The binder covers a surface of 5-formyltetrahydrofolate cyclo-ligase from Burkholderiales that is built largely from loops, with helices alongside. Aliphatic and aromatic side chains form a hydrophobic patch there, and charged residues of both signs lie nearby. The binder is a 79-residue minibinder that meets this surface mainly through its third helix. Every structure here is predicted, and every shift in binding is computed rather than measured.

Target sequence: MTNQSIACDAPDSTPQDRSDKGLVRSQLLTLRQRIPIEDRKRFDATLGDNITKWATILLETNVDLVLGVYWPIRDEPDVRAAYAELVARGVRLALPVVVAKDAALQFVLWTPGDVMIKDSFGVGIPAHGEAVSPHALLIPCVGFNPQRIRMGYGGGFYDRTLATTPRPATVGVAYSCGLAQFEGAVHDIALDRIFTETGTL

Starting binder: QSIKLTKEQAKKVRKLYKEHEDDVFNGKGKFSLKGMKRFRKDLIKLIKEFGFDDESPFVSPLDVLEFVYYVLDDYKFDD

Modelled complex:
């Protein structure tokens, strides 16, 4: 009864794909949690540097670049130092906002230091942020496979966002321990690239 | 401190979400900030009763919903 098992008293053909992915997701979350803090700091710095280099190249061809970013939680890579650097270089940032059940995420412009609506969310959505369509997205990954199929927390919000047209350029952000073997669903969309502390996939 | 729930704790989270779901999505699927704030408050209280005193996983509505869907998906008892 590790945290994903489902008891079954009779032979059946239940969809084991969800149980297998849940077990994989739980194992990957545990591996990520166990990264020693000093390694995590180094990995985050490497990831931030790679993100900054990549976004700076994009900025050279689009002076109005809007990059959709994420606020790190649950041992996700913390690349917020890169956010400050990107803003200093003229990149505009946006944060994801839930707008409806089973809908794509909306992105709202945000600058570090903006007034945040803490009372409404307990934390941070910019109080006066404008909805925008980012040119590119940073997408946190719990896991990923060699074909760059992302595994998230299971809510499908990013998957629905990636199904919209036009699709922004996509960069998954993950630690290398998030690499796993699993099959993507028929409609899963591979990310354009995935940055880890050991390289780009 | 990672939030890893027992099966019993996950059932309580699922029950709490079901009680709030129509409030969070305004009964019509449209997201409600006020409904989410009420749900988040009760969720954090419940998680603290389980012995977790870290609110960092519940920073934004997306984070809250991804936590809940992780619990709902990974602890499903009938599919």
């Amino acid at each position: 009864m590790t945290n994903q098992s489902i008891a079954c008293d009779a032979p059946d053909s239940t969809p084991q794909d969800r149980s297998d992915k849940g077990l994989v997701r739980s194992q990957l979350l545990t591996l990520r949690q166990r990264i020693p803090i000093e390694d995590r700091k180094r990995f985050d710095a490497t990831l931030g540097d790679n993100i900054t280099k990549w976004a700076t190249i994009l900025l050279e061809t689009n002076v109005d670049l809007v990059l959709g970013v994420y606020w790190p939680i649950r041992d996700e890579p913390d690349v917020r130092a890169a956010y400050a650097e990107l803003v200093a270089r003229g990149v505009r940032l946006a944060l994801p906002v839930v707008v409806a059940k089973d809908a794509a995420l909306q992105f709202v412009l945000w600058t570090p230091g903006d007034v945040m609506i803490k009372d409404s969310f307990g934390v941070g959505i910019p109080a006066h942020g404008e909805a925008v369509s980012p040119h590119a997205l940073l997408i946190p990954c719990v896991g990923f496979n060699p074909q760059r199929i992302r595994m998230g927390y299971g809510g499908g919000f990013y998957d629905r966002t990636l199904a919209t047209t036009p699709r922004p350029a996509t960069v998954g952000v993950a630690y290398s321990c998030g690499l796993a073997q699993f099959e993507g669903a028929v409609h899963d969309i591979a990310l354009d690239r995935i940055f880890t502390e050991t390289g780009t996939l | 401190q990672s939030i890893k729930l027992t099966k019993e704790q996950a059932k309580k989270v699922r029950k709490l979400y079901k009680e709030h779901e129509d409030d969070v999505f305004n009964g019509k699927g449209k997201f409600s900030l006020k409904g989410m704030k009420r749900f988040r408050k009760d969720l954090i209280k419940l998680i603290k009763e389980f012995g977790f005193d870290d609110e960092s996983p519940f920073v934004s509505p997306l984070d809250v919903l991804e936590f809940v869907y992780y619990v709902l998906d990974d602890y499903k008892f009938d599919d």

Each design makes one change to the baseline, the best binder so far.

## Design 1: L65R

L65R probably impairs binding severely. In the third helix, L65 rests against target V98 and F157. With arginine in its place, the binder has no reliable predicted position on the target, plausibly because a charge is costly to bury between nonpolar side chains. The baseline keeps L65.

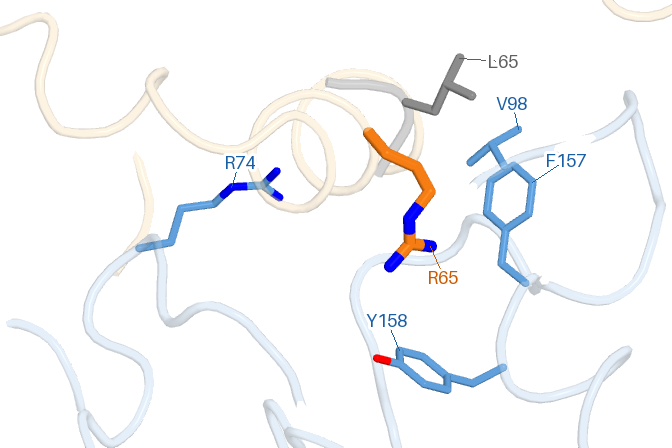
L65R, laid onto the earlier pose, with the old side chain in gray, the new in orange and target R74, V98, F157 and Y158 in blue. The close-ups each come from a single predicted structure, whose polar contacts are dashed; some don't hold up in repeat predictions, and the text doesn't count them.

## Design 2: D63R

Against the target, the D63R variant is predicted to perform far better than the baseline. D63, also in the third helix, touches target I73 and hydrogen-bonds through its backbone to target R74. Arginine keeps the I73 contact, donates a hydrogen bond to the backbone of target W71 and forms a salt bridge with target E76.

The binder also shifts. Its K7, M36 and E66 gain contacts with target D17, F121 and F157 respectively, while its S2 stops packing against target Q33 and its R40 loses a hydrogen bond to target F121. The likeliest source of the gain is that a long, positive side chain reaches partners that a short acid cannot satisfy. This design becomes the baseline.

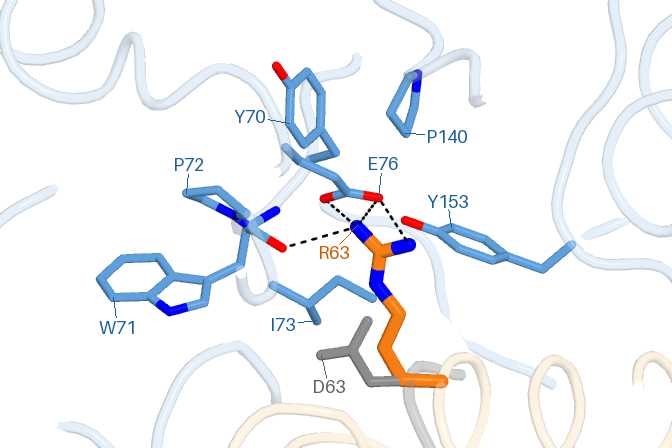
D63R with target W71, I73 and E76.

## Design 3: D74T

The predicted verdict on D74T is that binding holds steady. At the end of the third helix, D74 lies against target G22, forms a salt bridge with target R25 and shares a backbone hydrogen bond with target S19. Threonine keeps only the G22 contact. Binder Y70 and Y75 lose hydrogen bonds to target R18 and binder K7 leaves target D17, while binder R40 regains its bond to target F121. The lost contacts seem either minor or compensated. D74 stays.

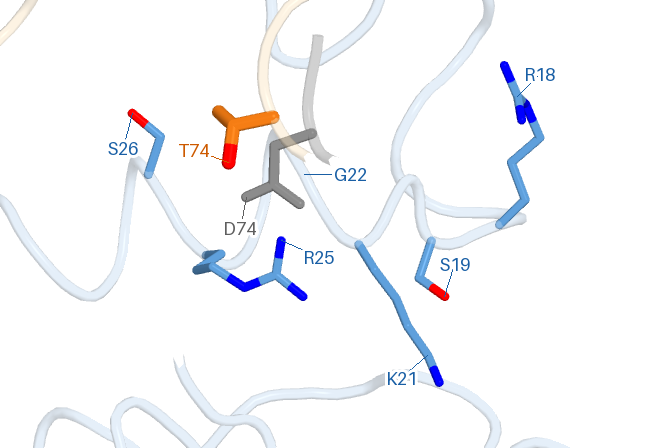
D74T with target R18, S19, G22 and R25.

## Design 4: L33Q

With L33Q, computed binding moves in neither direction. Leucine and glutamine alike only graze target F121 from the second helix, so polarity probably matters little here. Binder M36 and R40 lose their packing against that ring at no evident cost. The baseline is unchanged.

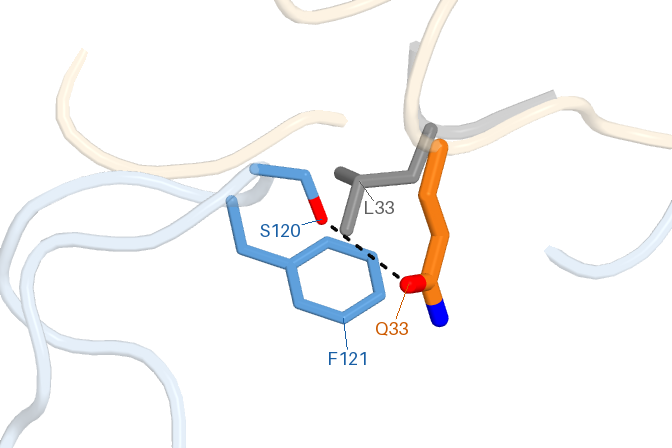
L33Q with target S120 and F121.

## Design 5: D73T

Consider D73T, which tends to worsen predicted binding. In the baseline's third helix, the backbone of D73 hydrogen-bonds to target S19. Threonine loses that bond and merely brushes target G154, and binder K76 no longer lies against target R18. Losing a negative charge near the target's arginines may contribute, as may threonine's poor fit to a helix. D73 is retained.

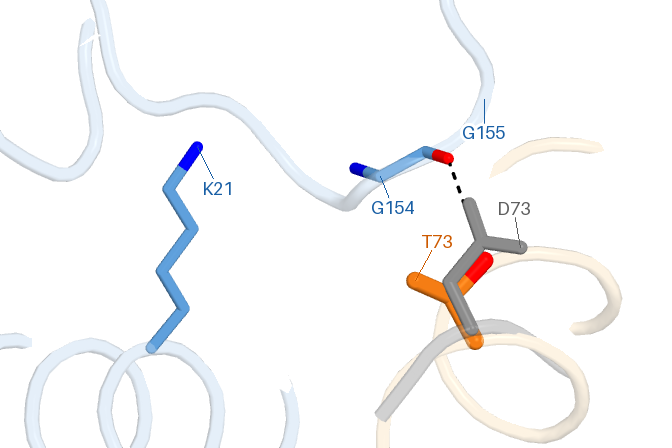
D73T with target K21, G154 and G155.

## Design 6: S2H

S2H probably makes no difference to binding. In the binder's opening loop, S2 has only glancing contact with target L29, Q33 and D75. Histidine settles against L29 and hydrogen-bonds to target S26, but contacts made by a presumably mobile chain end may be worth little. The change is not kept.

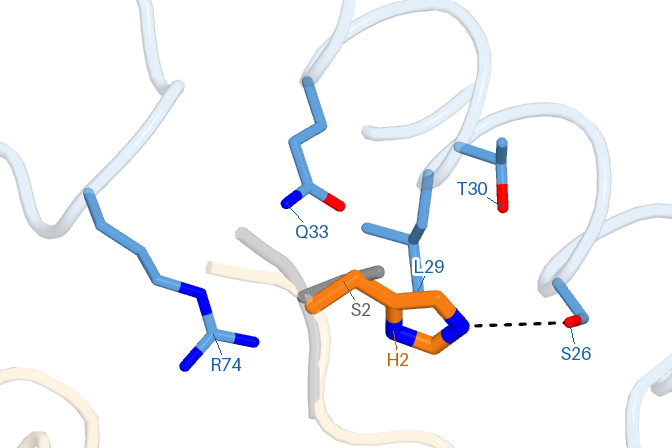
S2H with target S26, L29 and Q33.

## Design 7: R63I

The R63I variant is predicted to perform far worse than the baseline, and it yields no dependable model of the complex. Isoleucine could in principle pack against target I73, but it cannot replace arginine's hydrogen bond to target W71 or its salt bridge with target E76. R63 stays.

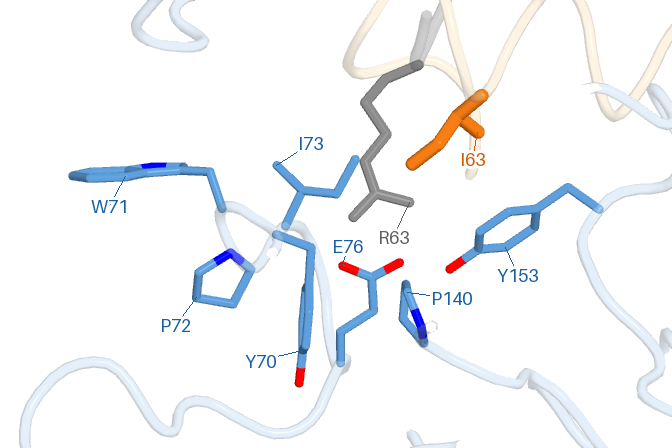
R63I with target W71, I73 and E76.

## Design 8: R63M

For R63M, the computed verdict is greatly worsened binding, again without a trustworthy pose. Methionine is long, flexible and comfortable in a helix, so isoleucine's branching is unlikely to explain the previous result alone. Both lack the charged group that engages target W71 and E76. The baseline keeps arginine.

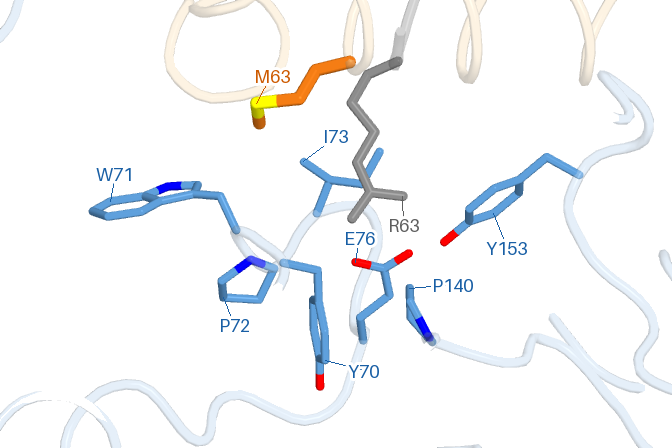
R63M with target W71, I73 and E76.

## Design 9: L65Y

L65Y sends predicted binding sharply downward. Tyrosine touches target V98 and F157 just as leucine does, although neighbouring binder E66 loses its contact with F157. The contacts hardly explain so large a drop. Together with L65R, it suggests that the site suits a compact, nonpolar side chain. L65 remains.

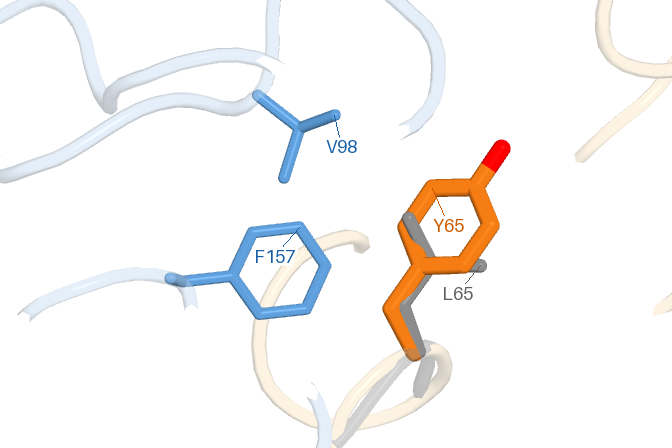
L65Y with target V98 and F157.

## Design 10: L62I

Consider L62I, which is expected to weaken binding greatly. From the third helix, L62 nestles among target P96, V98, L105 and F157. Isoleucine keeps the first three contacts but misses F157. The two residues are isomers, so shape is the likely cause: moving the branch closer to the backbone alters how the side chain fills the patch. L62 is retained.

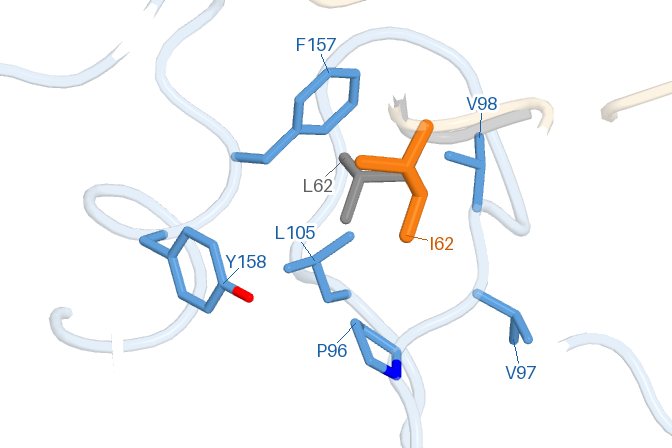
L62I with target P96, V98, L105 and F157.

## Design 11: E66V

E66V is predicted to impair binding. E66, in the third helix, lies against target Y153 and F157, whereas the shorter valine reaches only Y153. Glutamate's methylene groups can pack against rings, and reach appears to count for more here than added hydrophobicity. The baseline stands.

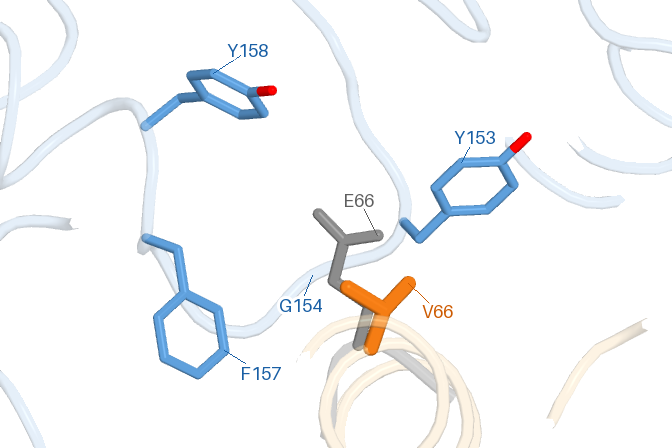
E66V with target Y153 and F157.

## Design 12: E21T

Against the target, the E21T variant is modelled as performing on par with the baseline. E21, in the first helix, forms a salt bridge with target K101, which threonine scarcely reaches. Surface ion pairs often contribute little because water solvates the separated charges well, and that may apply here. E21 stays.

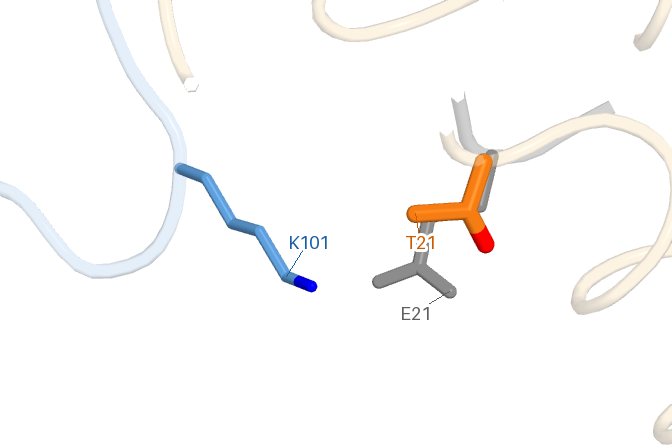
E21T with target K101.

## Design 13: D73W

The predicted verdict on D73W is weaker binding. Tryptophan leans on target R18 but gives up the backbone bond to target S19, and binder K76 comes close to the like charge of R18. Binder K7, Y70 and D74 also lose contacts with target D17, R18 and S19 respectively, though D74T sheds those without penalty. Both replacements of D73 remove its charge and its bond to S19, making these the likelier causes. The change is dropped.

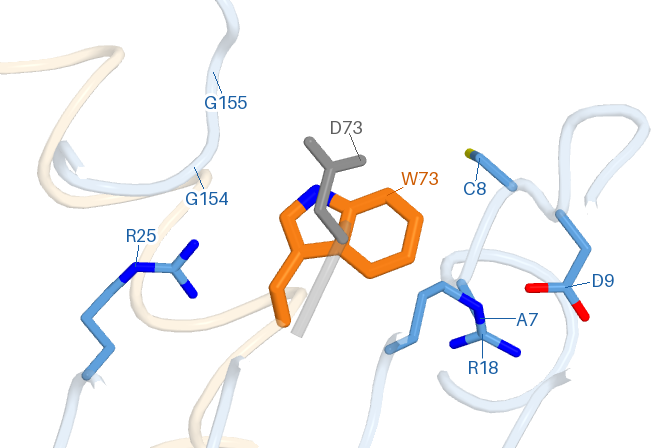
D73W with target R18, R25, G154 and G155.

## Design 14: S60F

With S60F, the direction of computed binding is downward. S60, in the loop before the third helix, only skims target F121. Phenylalanine reaches target W71 and I125, and the binder shifts. Its S2 regains target Q33, but its K7, P61 and Y70 lose contacts with target D17, F121 and R18 respectively. Making room for the ring may cost more than the new packing returns. S60 remains.

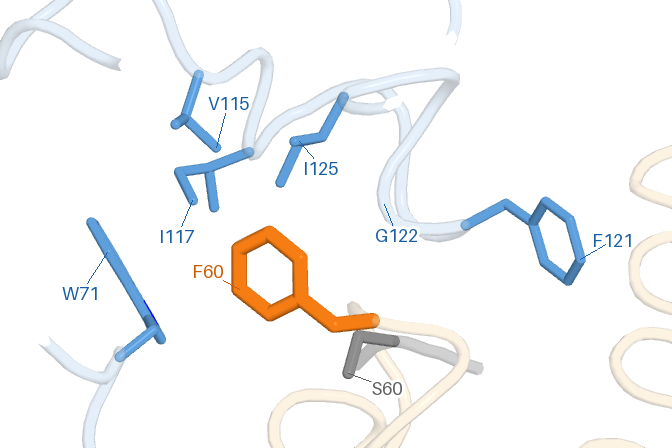
S60F with target W71, F121 and I125.

## Design 15: R63V

Consider R63V, which is predicted to worsen binding drastically. No convincing placement of the binder emerges. Short, nonpolar valine can supply neither the bond to target W71 nor the charge that pairs with target E76, consistent with isoleucine and methionine. R63 is kept.

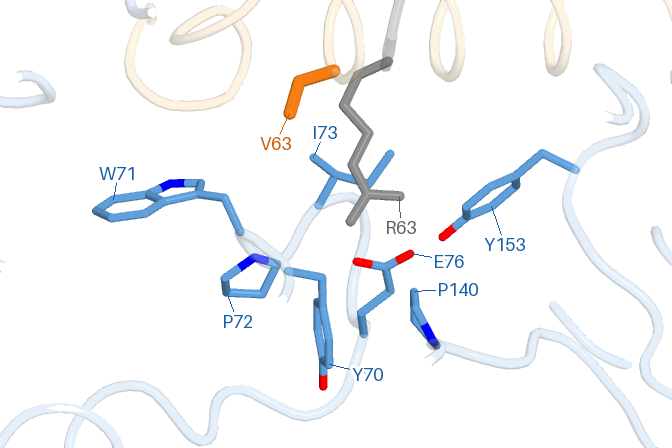
R63V with target W71, I73 and E76.

## Design 16: K76Q

K76Q probably leaves binding as it is. In the loop after the third helix, K76 touches target D17, R18 and S19 and shares a backbone hydrogen bond with D17. Glutamine preserves all but the packing against D17, which suggests that the positive charge is dispensable. The baseline is unchanged.

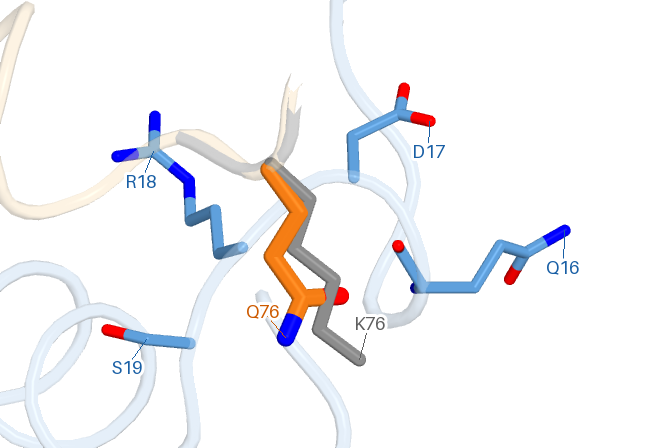
K76Q with target D17, R18 and S19.

## Design 17: F25W

The F25W variant is predicted to perform better than the baseline. From the first helix, F25 lies against target A100 and K101. Tryptophan keeps both contacts and extends to target V98, which binder L62 and L65 also touch. The larger ring probably helps by enlarging this hydrophobic cluster. This design, carrying both D63R and F25W, becomes the baseline.

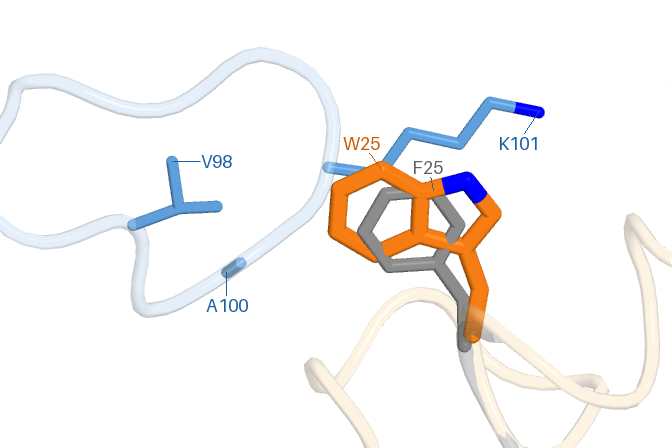
F25W with target V98, A100 and K101.

## Design 18: M36W

For M36W, the computed verdict is worsened binding. In the current baseline, M36 of the second helix makes no consistent contact with the target. Tryptophan reaches target V123, but binder Y70 comes away from target L29. The added bulk may disturb how the third helix sits. M36 stays.

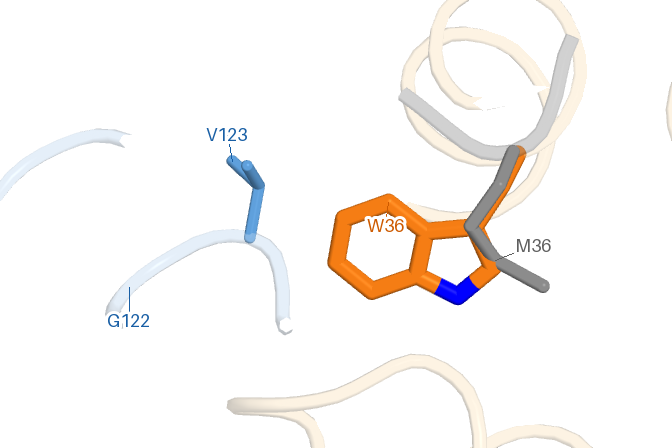
M36W with target G122 and V123.

## What the target favors

The best design overall is Design 17, with D63R and F25W. It is predicted to bind far better than the starting binder, and its interface is modelled with confidence.

Its sequence: QSIKLTKEQAKKVRKLYKEHEDDVWNGKGKFSLKGMKRFRKDLIKLIKEFGFDDESPFVSPLRVLEFVYYVLDDYKFDD

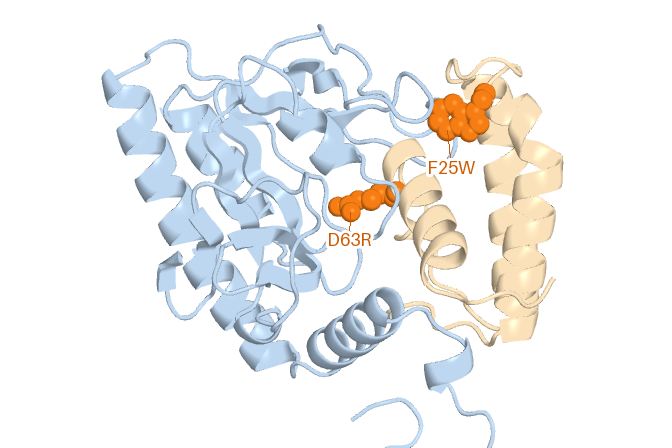
The whole complex, with the target in pale blue, the binder in pale orange and the side chains changed by F25W and D63R as orange spheres.

The predictions favor an interface centred on the binder's third helix. Position 63 does best with arginine, which pairs with target E76 and bonds to the backbone of target W71. Positions 62 and 65 favor leucine against the patch around target V98 and F157, and tryptophan at position 25 extends that packing. Glutamate is preferred to valine at position 66, beside target Y153, and aspartate to threonine or tryptophan at position 73. Binder F31, Y69 and Y70 also contact the target, but no design tests them.

Binder positions 2, 21, 33, 74 and 76 each tolerate the one replacement tried, even where a salt bridge is lost. The predictions argue against acidic or nonpolar residues at 63, branching near the backbone at 62, large polar or charged side chains at 65, and bulky rings at 36 or 60, where new contacts come at the expense of existing ones.